Biochemist: This site, on a protein of the pyridoxamine 5'-phosphate oxidase family from Micrococcales, poses an awkward chemical problem. Strand residues Ala30, Ala32 and Ala34 offer tiny side chains and polar backbone. Around them lie greasy and aromatic residues such as Tyr20, Met22, Val66 and Phe72, with acids such as Asp73 and Glu109 nearby. How does a small three-helix binder satisfy all of that?
Target: MSGVPGTELADAMDGYAFAYLMTVTDAGEAHAVAVQPRLSAGVLQIDAVGSRSRGNIGAHPQVSLVWPPADFDGYSLIVNGTAQPDDQPGIIVTPTRAVLHRPHEHEGESATGCGSDCVPLSLE
Starting binder: MSESEKRAKRIFESLAKQVSEQHGLDPAEFEAVFRAAIFFFLPDDPEARRAFRKLMKEYLKELASN

Predicted complex (target, then binder):
Amino acid sequence: MSGVPGTELADAMDGYAFAYLMTVTDAGEAHAVAVQPRLSAGVLQIDAVGSRSRGNIGAHPQVSLVWPPADFDGYSLIVNGTAQPDDQPGIIVTPTRAVLHRPHEHEGESATGCGSDCVPLSLE
Amino acid sequence: MSESEKRAKRIFESLAKQVSEQHGLDPAEFEAVFRAAIFFFLPDDPEARRAFRKLMKEYLKELASN
């Protein structure tokens, strides 16, 4: 069962409705847009993004996807990765790190950057 | 205001505006975006990350009170 790459990420994604794709503009500014990524063969596919997001990944291919929880204090799913253009208005994101993160009282930053309530997911 | 604090404020205000324009004032969406943004946009600037967290906490308190 667990021999398929990205099984932990696929299972986690089933609990969420949509994500925000975060990109960096040429000017170094933040950009975020709601998207519905699909995981296939270890990569995330986004069928369509606007010209701004598509231009941003051309200049700055490092991106982040964040799936918000339904409840305020639930876990967010955060995937960082490298984006590239796909056919037509689509893009592909190759994950490099995936975590589940929940807010709680904690001191500063941990080694993972998430504090004590941060659950890394295997991408294997 | 330091350059790190100015950068944190710019990123925070831009993201707050963009998320609200897409899905309104849902606190869970804001918190998810803000927490991911700290490390994605501010990976090498601890002062900016601290400033961002402060803005985030104040904003989320305001949203949660409604």
């Amino acid at each position: 069962m667990s021999g398929v790459p990205g099984t932990e990420l696929a299972d986690a994604m089933d609990g969420y409705a949509f994500a925000y794709l975060m990109t960096v503009t040429d000017a170094g500014e933040a950009h975020a847009v709601a998207v519905q990524p699909r995981l296939s063969a270890g990569v995330l596919q986004i069928d369509a993004v606007g010209s701004r997001s598509r231009g941003n990944i051309g200049a700055h291919p490092q991106v982040s996807l964040v799936w918000p929880p339904a409840d305020f204090d639930g876990y967010s799913l955060i995937v960082n990765g490298t984006a590239q253009p796909d056919d037509q208005p689509g893009i592909i994101v190759t994950p490099t790190r995936a975590v589940l993160h929940r807010p709680h009282e904690h001191e500063g930053e941990s080694a993972t950057g998430c504090g004590s309530d941060c659950v890394p997911l295997s991408l294997e | 205001m330091s350059e790190s604090e100015k950068r944190a404020k710019r990123i925070f205000e831009s993201l707050a505006k963009q998320v609200s324009e897409q899905h309104g004032l849902d606190p869970a969406e804001f918190e998810a975006v803000f927490r991911a943004a700290i490390f994605f946009f501010l990976p090498d600037d601890p002062e900016a990350r601290r400033a961002f967290r402060k803005l985030m906490k104040e904003y989320l308190k305001e949203l949660a009170s409604n």

Structural biologist: We can take the changes one trial at a time, each against the incumbent. Bear in mind that the structures are computed, and that each outcome is a forecast of how binding shifts, not a laboratory measurement.

Biochemist: Start with glutamate 31 to arginine, on the binder's helix 2. The glutamate lies against the target's Phe72 and Pro103. Does the change leave binding unchanged?

Structural biologist: No, predicted binding goes up, and the variant becomes the incumbent. Arg31 keeps both neighbors, adds a salt bridge to the target's Asp73 and hydrogen-bonds to the backbone of Phe72. Probably a positive charge simply suits this acidic spot better than a negative one.

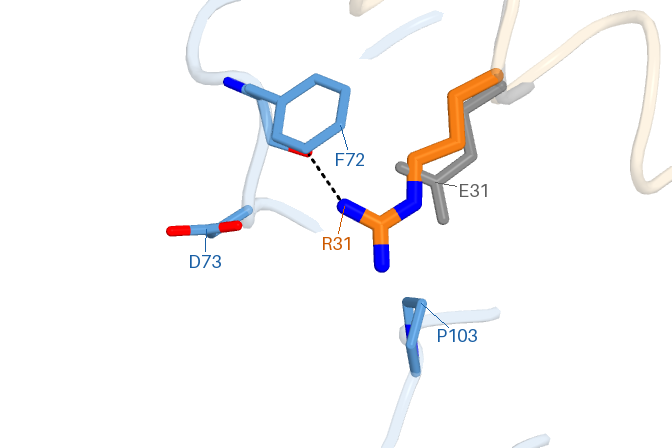
Glutamate 31 to arginine beside the target's Phe72, Asp73 and Pro103, with the old side chain gray, the new one orange and the target blue. Only one of the repeated predictions is pictured each time, with dashes for its possible hydrogen bonds; the discussion ignores those that don't recur across predictions.

Biochemist: Next, phenylalanine 39 to methionine, also on helix 2. The old ring has no steady contact with the target. Assuming this variant were built, would it beat the incumbent?

Structural biologist: Most likely, yes, according to the prediction, so Met39 is carried forward. Yet Met39 has no steady contact either. Elsewhere the binder's Gln22 gains contact with Tyr20 and Ala34, while hydrogen bonds from Ser14 and Gln22 to the target's backbone disappear. These contacts don't explain the gain.

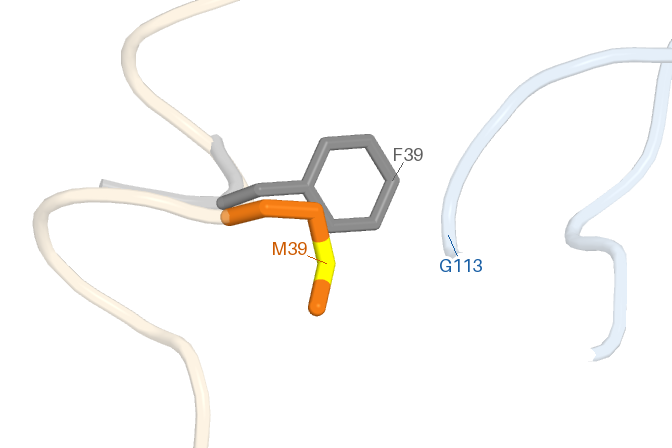
Phenylalanine 39 to methionine, shown with the target's Gly113.

Biochemist: Now glutamine 18 to valine, on helix 1. The glutamine side chain hydrogen-bonds to the backbone of the target's Ala30 and Ala32 and rests on His31. Up, down or flat?

Structural biologist: Down, and by a large predicted margin; the incumbent stays. Val18 touches only Ala32. The likely reason is that valine's side chain cannot hydrogen-bond, so the exposed backbone loses its partner.

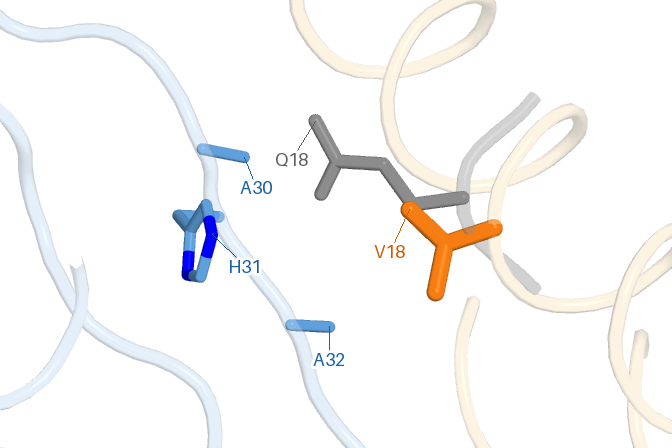
Glutamine 18 to valine near the target's Ala30, His31 and Ala32.

Biochemist: Then valine 33 to leucine, on helix 2, where the valine sits against the target's Tyr20. Describe the change in predicted affinity.

Structural biologist: Predicted affinity falls steeply, and Val33 is retained. Leu33 actually reaches more of the target: Tyr20, Met22 and Ala32. But the binder's Val19 and Gln22 both lose Tyr20, and Gln22 also loses Ala34. The larger side chain may be crowding its neighbors out.

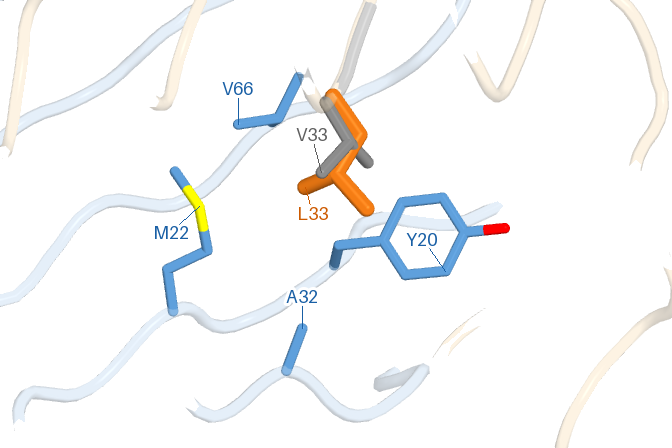
Valine 33 to leucine with the target's Tyr20, Met22, Ala32 and Val66.

Biochemist: Four changes together now: proline 27 to leucine, glutamate 29 to methionine, arginine 31 to glutamate and arginine 49 to serine. Pro27 touches Phe72; Glu29 covers Phe18, Tyr20 and Pro68 and hydrogen-bonds to Tyr20; Arg31 holds Phe72, Pro103 and Asp73; and Arg49, on helix 3, pairs with Glu109. How does the variant compare with the incumbent in affinity?

Structural biologist: It is predicted to fall short, so none of the four is kept. Leu27 still meets Phe72, and Met29 covers the same three residues without the hydrogen bond. Glu31 loses the salt bridge to Asp73, and Ser49 has no steady contact. Losing two charge pairs may well hurt, though the trial can't apportion blame.

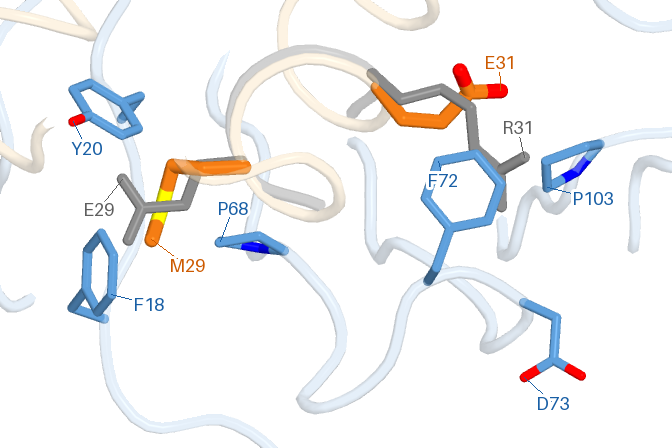
Glutamate 29 to methionine and arginine 31 to glutamate, with the target's Phe18, Tyr20, Pro68, Phe72, Asp73 and Pro103.

Biochemist: Another set: valine 19 to tryptophan, alanine 32 to isoleucine, valine 33 to methionine and phenylalanine 41 to tryptophan. Val19 and Val33 touch Tyr20, Ala32 touches Pro68, and Phe41 fills in against Met22, Thr23, Val24 and Ala30. Is predicted binding worse or better?

Structural biologist: Worse, by a wide margin, and the incumbent stands. The model finds no placement it trusts, so there are no new contacts to read. All four changes add bulk, which may be too much for a close-fitting surface, but none can be singled out.

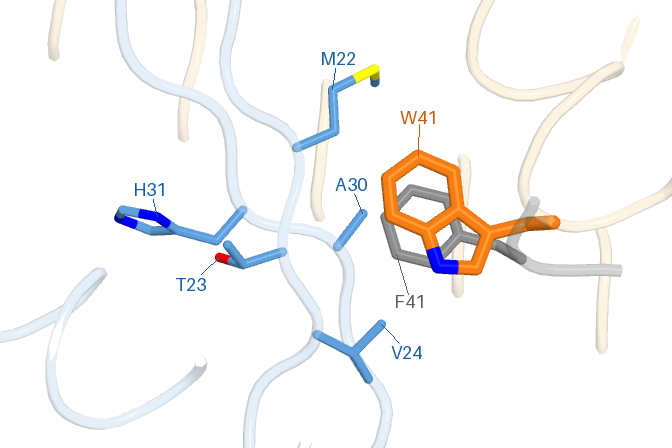
Phenylalanine 41 to tryptophan beside the target's Met22, Thr23, Val24, Ala30 and His31.

Biochemist: Arginine 49 to phenylalanine, on its own, replaces the partner of the target's Glu109. Does it leave binding unchanged?

Structural biologist: No, predicted binding goes down sharply, and Arg49 stays. Phe49 leans on Ser110 and Ala111 instead, while Phe40 loses Met22 and Gln22 loses Tyr20 and Ala34. An uncharged ring cannot replace the salt bridge, which is a plausible cause.

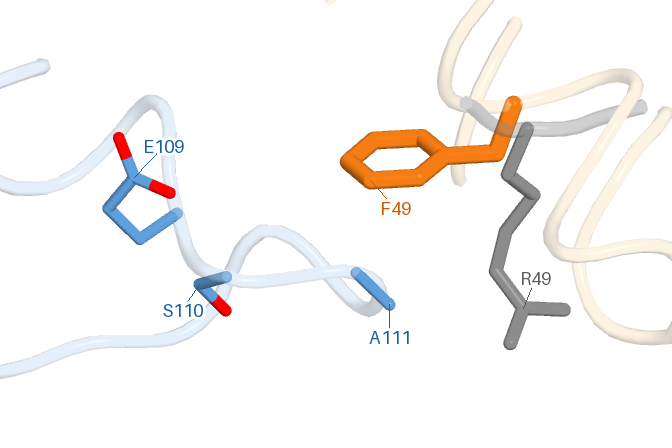
Arginine 49 to phenylalanine with the target's Glu109, Ser110 and Ala111.

Biochemist: That same change returns alongside serine 14 to arginine, valine 33 to glutamate and phenylalanine 40 to histidine. Ser14 only grazes Ala30, Val33 meets Tyr20, Arg49 pairs with Glu109, and Phe40 sits among Met22, Val24, Gln62, Val63 and Ser64. If built, would this variant beat the incumbent?

Structural biologist: Probably not; it is expected to fall far short, and the incumbent holds. No reliable pose emerges, so contacts offer no explanation. Phe49 already does badly alone and may contribute here; the other three remain untested individually.

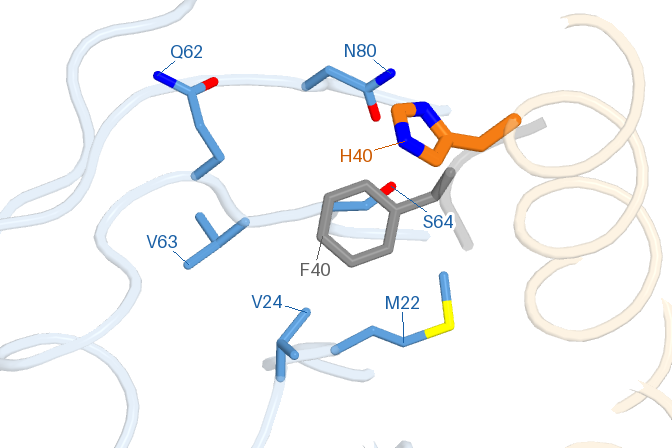
Phenylalanine 40 to histidine, laid onto the earlier design's pose, with the target's Met22, Val24, Gln62, Val63, Ser64 and Asn80.

Biochemist: Consider isoleucine 11 to leucine, glutamate 29 to tryptophan, valine 33 to threonine and phenylalanine 41 to glutamine. Ile11 brushes Ala30, Glu29 covers Phe18, Tyr20 and Pro68 and hydrogen-bonds to Tyr20, Val33 touches Tyr20, and Phe41 spans Met22, Thr23, Val24 and Ala30. Up, down or flat?

Structural biologist: Down, strongly, by prediction; nothing is carried forward. Again the pose is too uncertain to interpret. Replacing Phe41 with a polar side chain in greasy surroundings is one possible culprit among four.

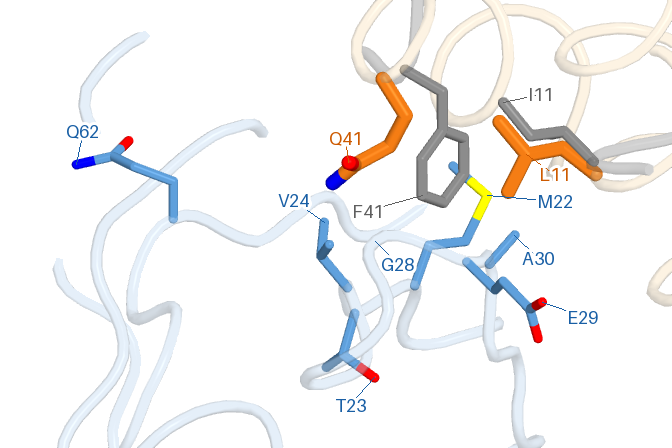
Phenylalanine 41 to glutamine and isoleucine 11 to leucine, laid onto the earlier design's pose, with the target's Met22, Thr23, Val24, Gly28, Glu29, Ala30 and Gln62.

Biochemist: Phenylalanine 40 to glutamine isolates that position, where the ring sits among Met22, Val24, Gln62, Val63 and Ser64. Describe the change in predicted affinity.

Structural biologist: Predicted affinity falls heavily, so Phe40 remains. Gln40 turns to the target's Asn80, touching it and hydrogen-bonding with it. The whole pose shifts: Val19 and Gln22 lose Tyr20, and Gln18 loses its bond to the Ala30 backbone. A polar side chain probably can't replace an aromatic one in this largely greasy pocket.

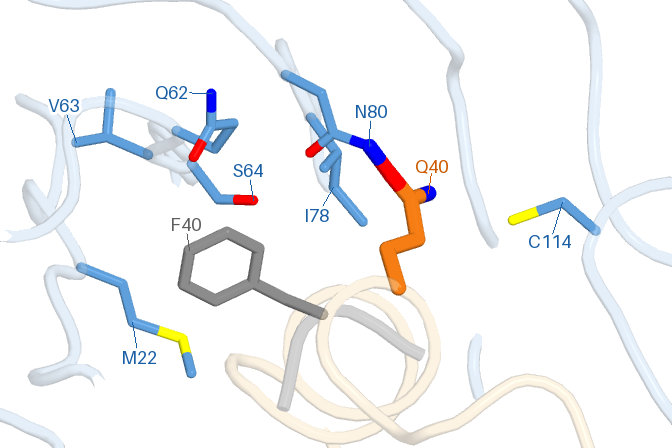
Phenylalanine 40 to glutamine with the target's Met22, Gln62, Val63, Ser64, Ile78, Asn80 and Cys114.

Biochemist: Next come isoleucine 11 to leucine, arginine 31 to leucine, alanine 36 to arginine and arginine 49 to phenylalanine. Ile11 grazes Ala30, Arg31 holds Phe72, Pro103 and Asp73, Ala36 nestles against Val66 and Ile78, and Arg49 pairs with Glu109. How does the variant compare with the incumbent?

Structural biologist: It is predicted to fall well short, and the incumbent is unchanged. Leu11 contacts Ala30, and Arg36 gains hydrogen bonds to Ser64 and Asn80. However, Leu31 keeps only Phe72, and Phe49 reaches only Ala111. The lost salt bridges to Asp73 and Glu109 may outweigh the gains, but the changes are entangled.

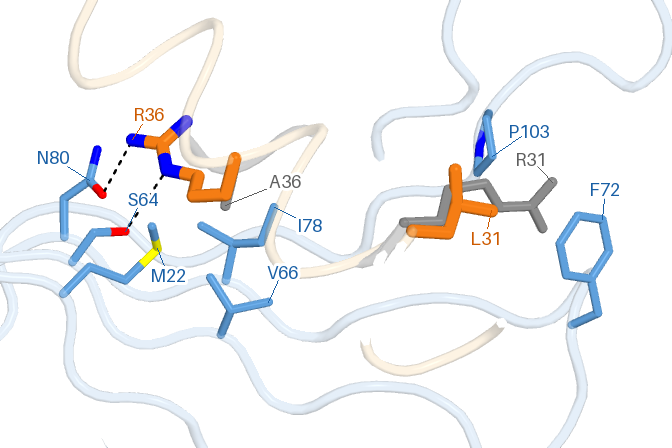
Alanine 36 to arginine and arginine 31 to leucine with the target's Met22, Ser64, Val66, Phe72, Ile78, Asn80 and Pro103.

Biochemist: What about glutamate 29 to tryptophan, arginine 31 to isoleucine, phenylalanine 40 to lysine and phenylalanine 41 to threonine? They replace Glu29's contacts with Phe18, Tyr20 and Pro68, Arg31's hold on Phe72, Pro103 and Asp73, and the two rings around Met22 and Val24. Is predicted binding worse or better?

Structural biologist: Worse, by a large margin; all four are dropped. There is no dependable pose. Putting a charge at 40 and a small polar group at 41 probably suits the greasy surface poorly, though the individual effects can't be separated.

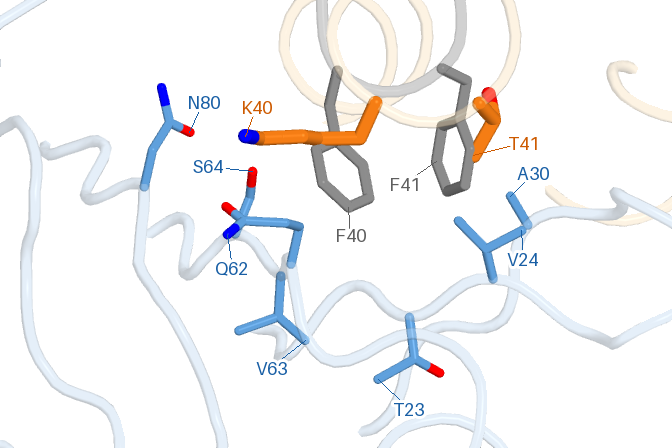
Phenylalanine 40 to lysine and phenylalanine 41 to threonine with the target's Thr23, Val24, Ala30, Gln62, Val63, Ser64 and Asn80.

Biochemist: Glutamate 29 to leucine tests that position alone. The glutamate covers Phe18, Tyr20 and Pro68 and hydrogen-bonds to Tyr20. Does the change leave binding unchanged?

Structural biologist: Yes, roughly unchanged in the prediction, so Glu29 stays in the incumbent. Leu29 covers the same three residues but lacks the hydrogen bond. Greasy contact may compensate for that loss.

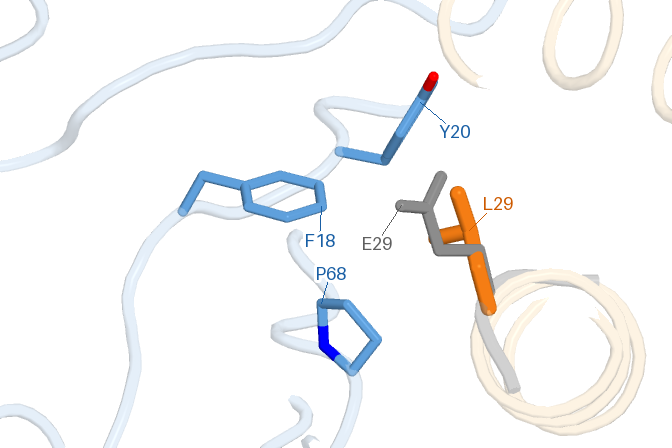
Glutamate 29 to leucine beside the target's Phe18, Tyr20 and Pro68.

Biochemist: Now arginine 10 to lysine, isoleucine 11 to lysine, valine 19 to alanine and alanine 36 to glycine. Arg10 and Ile11 lightly meet the target's Glu29 and Ala30, Val19 touches Tyr20, and Ala36 sits on Val66 and Ile78. If built, would the variant beat the incumbent?

Structural biologist: Probably not; it is predicted to fall far behind, and the incumbent remains. No trustworthy pose is available. Three of the changes trim or remove greasy surface, a possible reason, but the trial isolates none of them.

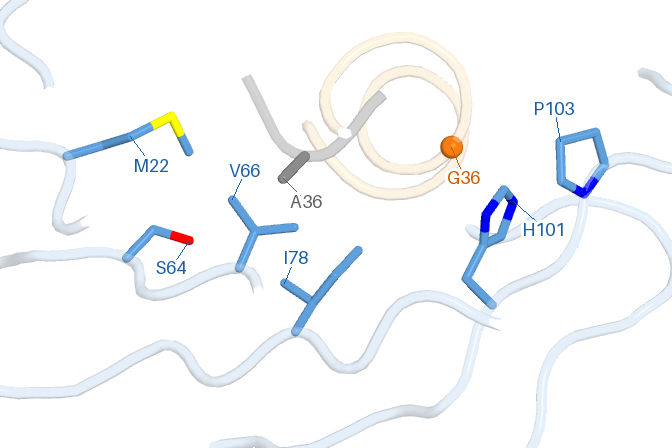
Alanine 36 to glycine, laid onto the earlier design's pose, with the target's Met22, Ser64, Val66, Ile78, His101 and Pro103.

Biochemist: Alanine 28 to methionine, at the start of helix 2, enlarges a small residue resting on Phe72. Up, down or flat?

Structural biologist: Down, by a large predicted margin, so Ala28 stays. Met28 spreads over Ala70, Asp71 and Phe72, but Pro27 loses Phe72 and Gln22 loses Tyr20 and Ala34. The long side chain may disturb the fit around it.

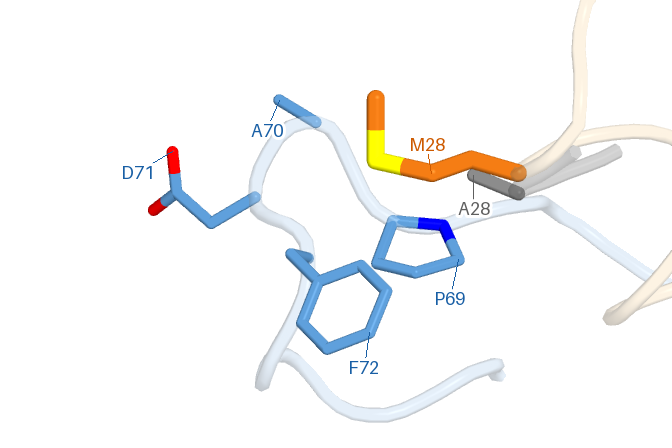
Alanine 28 to methionine with the target's Pro69, Ala70, Asp71 and Phe72.

Biochemist: The same stretch again: proline 27 to leucine, alanine 28 to valine, glutamate 29 to tyrosine and alanine 37 to serine. Pro27 and Ala28 touch Phe72, Glu29 covers Phe18, Tyr20 and Pro68 and hydrogen-bonds to Tyr20, and Ala37 skims Met22. Describe the change in predicted affinity.

Structural biologist: Predicted affinity rises, and all four changes enter the incumbent. Leu27 keeps Phe72, Val28 touches Pro69 as well as Phe72, Tyr29 covers the same trio, and Ser37 still only skims Met22. An aromatic side chain at 29 plausibly suits Phe18 and Tyr20, but the credit belongs to the set.

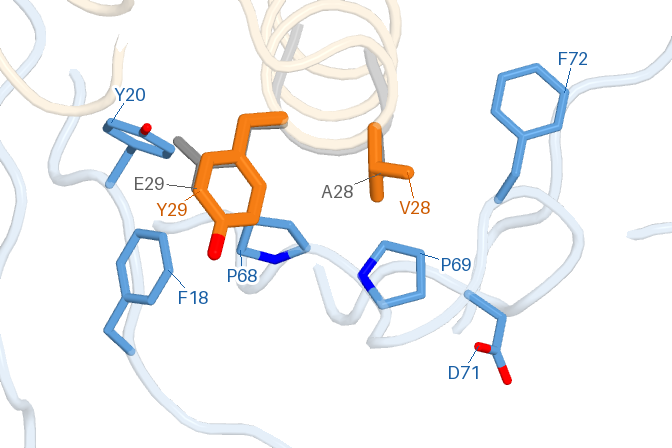
Glutamate 29 to tyrosine and alanine 28 to valine with the target's Phe18, Tyr20, Pro68, Pro69, Asp71 and Phe72.

Biochemist: Last, glutamine 22 to arginine, leucine 27 to glycine, alanine 36 to valine and methionine 39 to glutamate. Gln22 hydrogen-bonds to the backbone of Ala32 and Ala34 and rests on Val33; Leu27 touches Phe72, Ala36 touches Val66 and Ile78, and Met39 skims Ala111 and Gly113. How does the variant compare with the incumbent?

Structural biologist: It is predicted to fall far short, so the incumbent survives. Arg22 loses both backbone hydrogen bonds, Gly27 hardly meets Phe72, Val36 keeps its contacts, and Glu39 has no steady one. Losing Gln22's hydrogen bonds is a likely contributor, not a proven one.

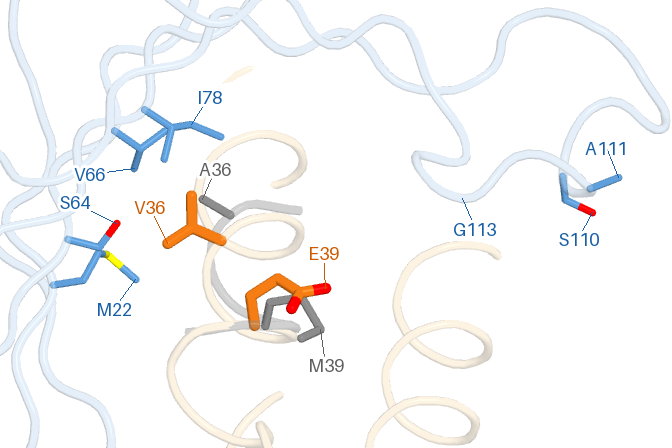
Alanine 36 to valine and methionine 39 to glutamate with the target's Met22, Ser64, Val66, Ile78, Ser110, Ala111 and Gly113.

Biochemist: So which design finishes as the overall best?

Structural biologist: The one carrying Leu27, Val28, Tyr29, Arg31, Ser37 and Met39, predicted to bind far better than the start.
Final binder: MSESEKRAKRIFESLAKQVSEQHGLDLVYFRAVFRASIMFFLPDDPEARRAFRKLMKEYLKELASN

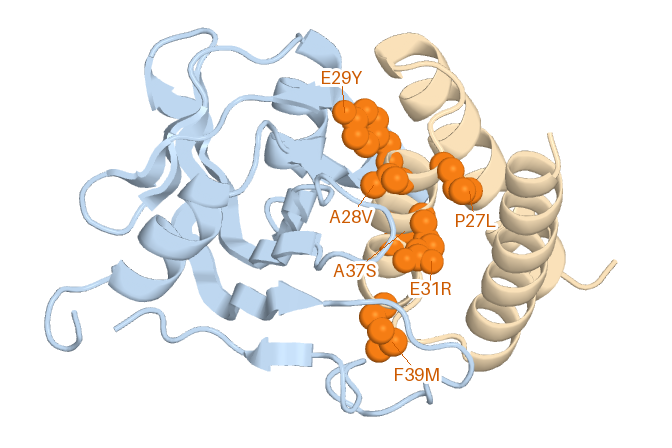
The whole final complex, with the target pale blue, the binder pale orange and the side chains that differ from the start as orange spheres.

Biochemist: What, then, does this target want from a binder?

Structural biologist: The predictions favor a polar side chain at 18 that can hydrogen-bond to the strand backbone, and Gln22 appears to play the same role, though it was changed only in company. They favor an aromatic ring at 40, where glutamine alone fails, and probably at 41, which was never tested alone. Position 33 wants compact valine; even leucine costs a lot.

At 31, arginine beats glutamate beside Asp73, and at 49 arginine beats phenylalanine near Glu109. Position 29 is more tolerant: leucine matches glutamate, and tyrosine belongs to a winning set. Near Phe72, Leu27 and Val28 work within that set, whereas methionine at 28 does not work alone. Methionine at 39 helps for reasons the contacts leave open. The things to avoid are extra bulk at 28 or 33, loss of the hydrogen-bonding side chain at 18, and a polar replacement for the ring at 40.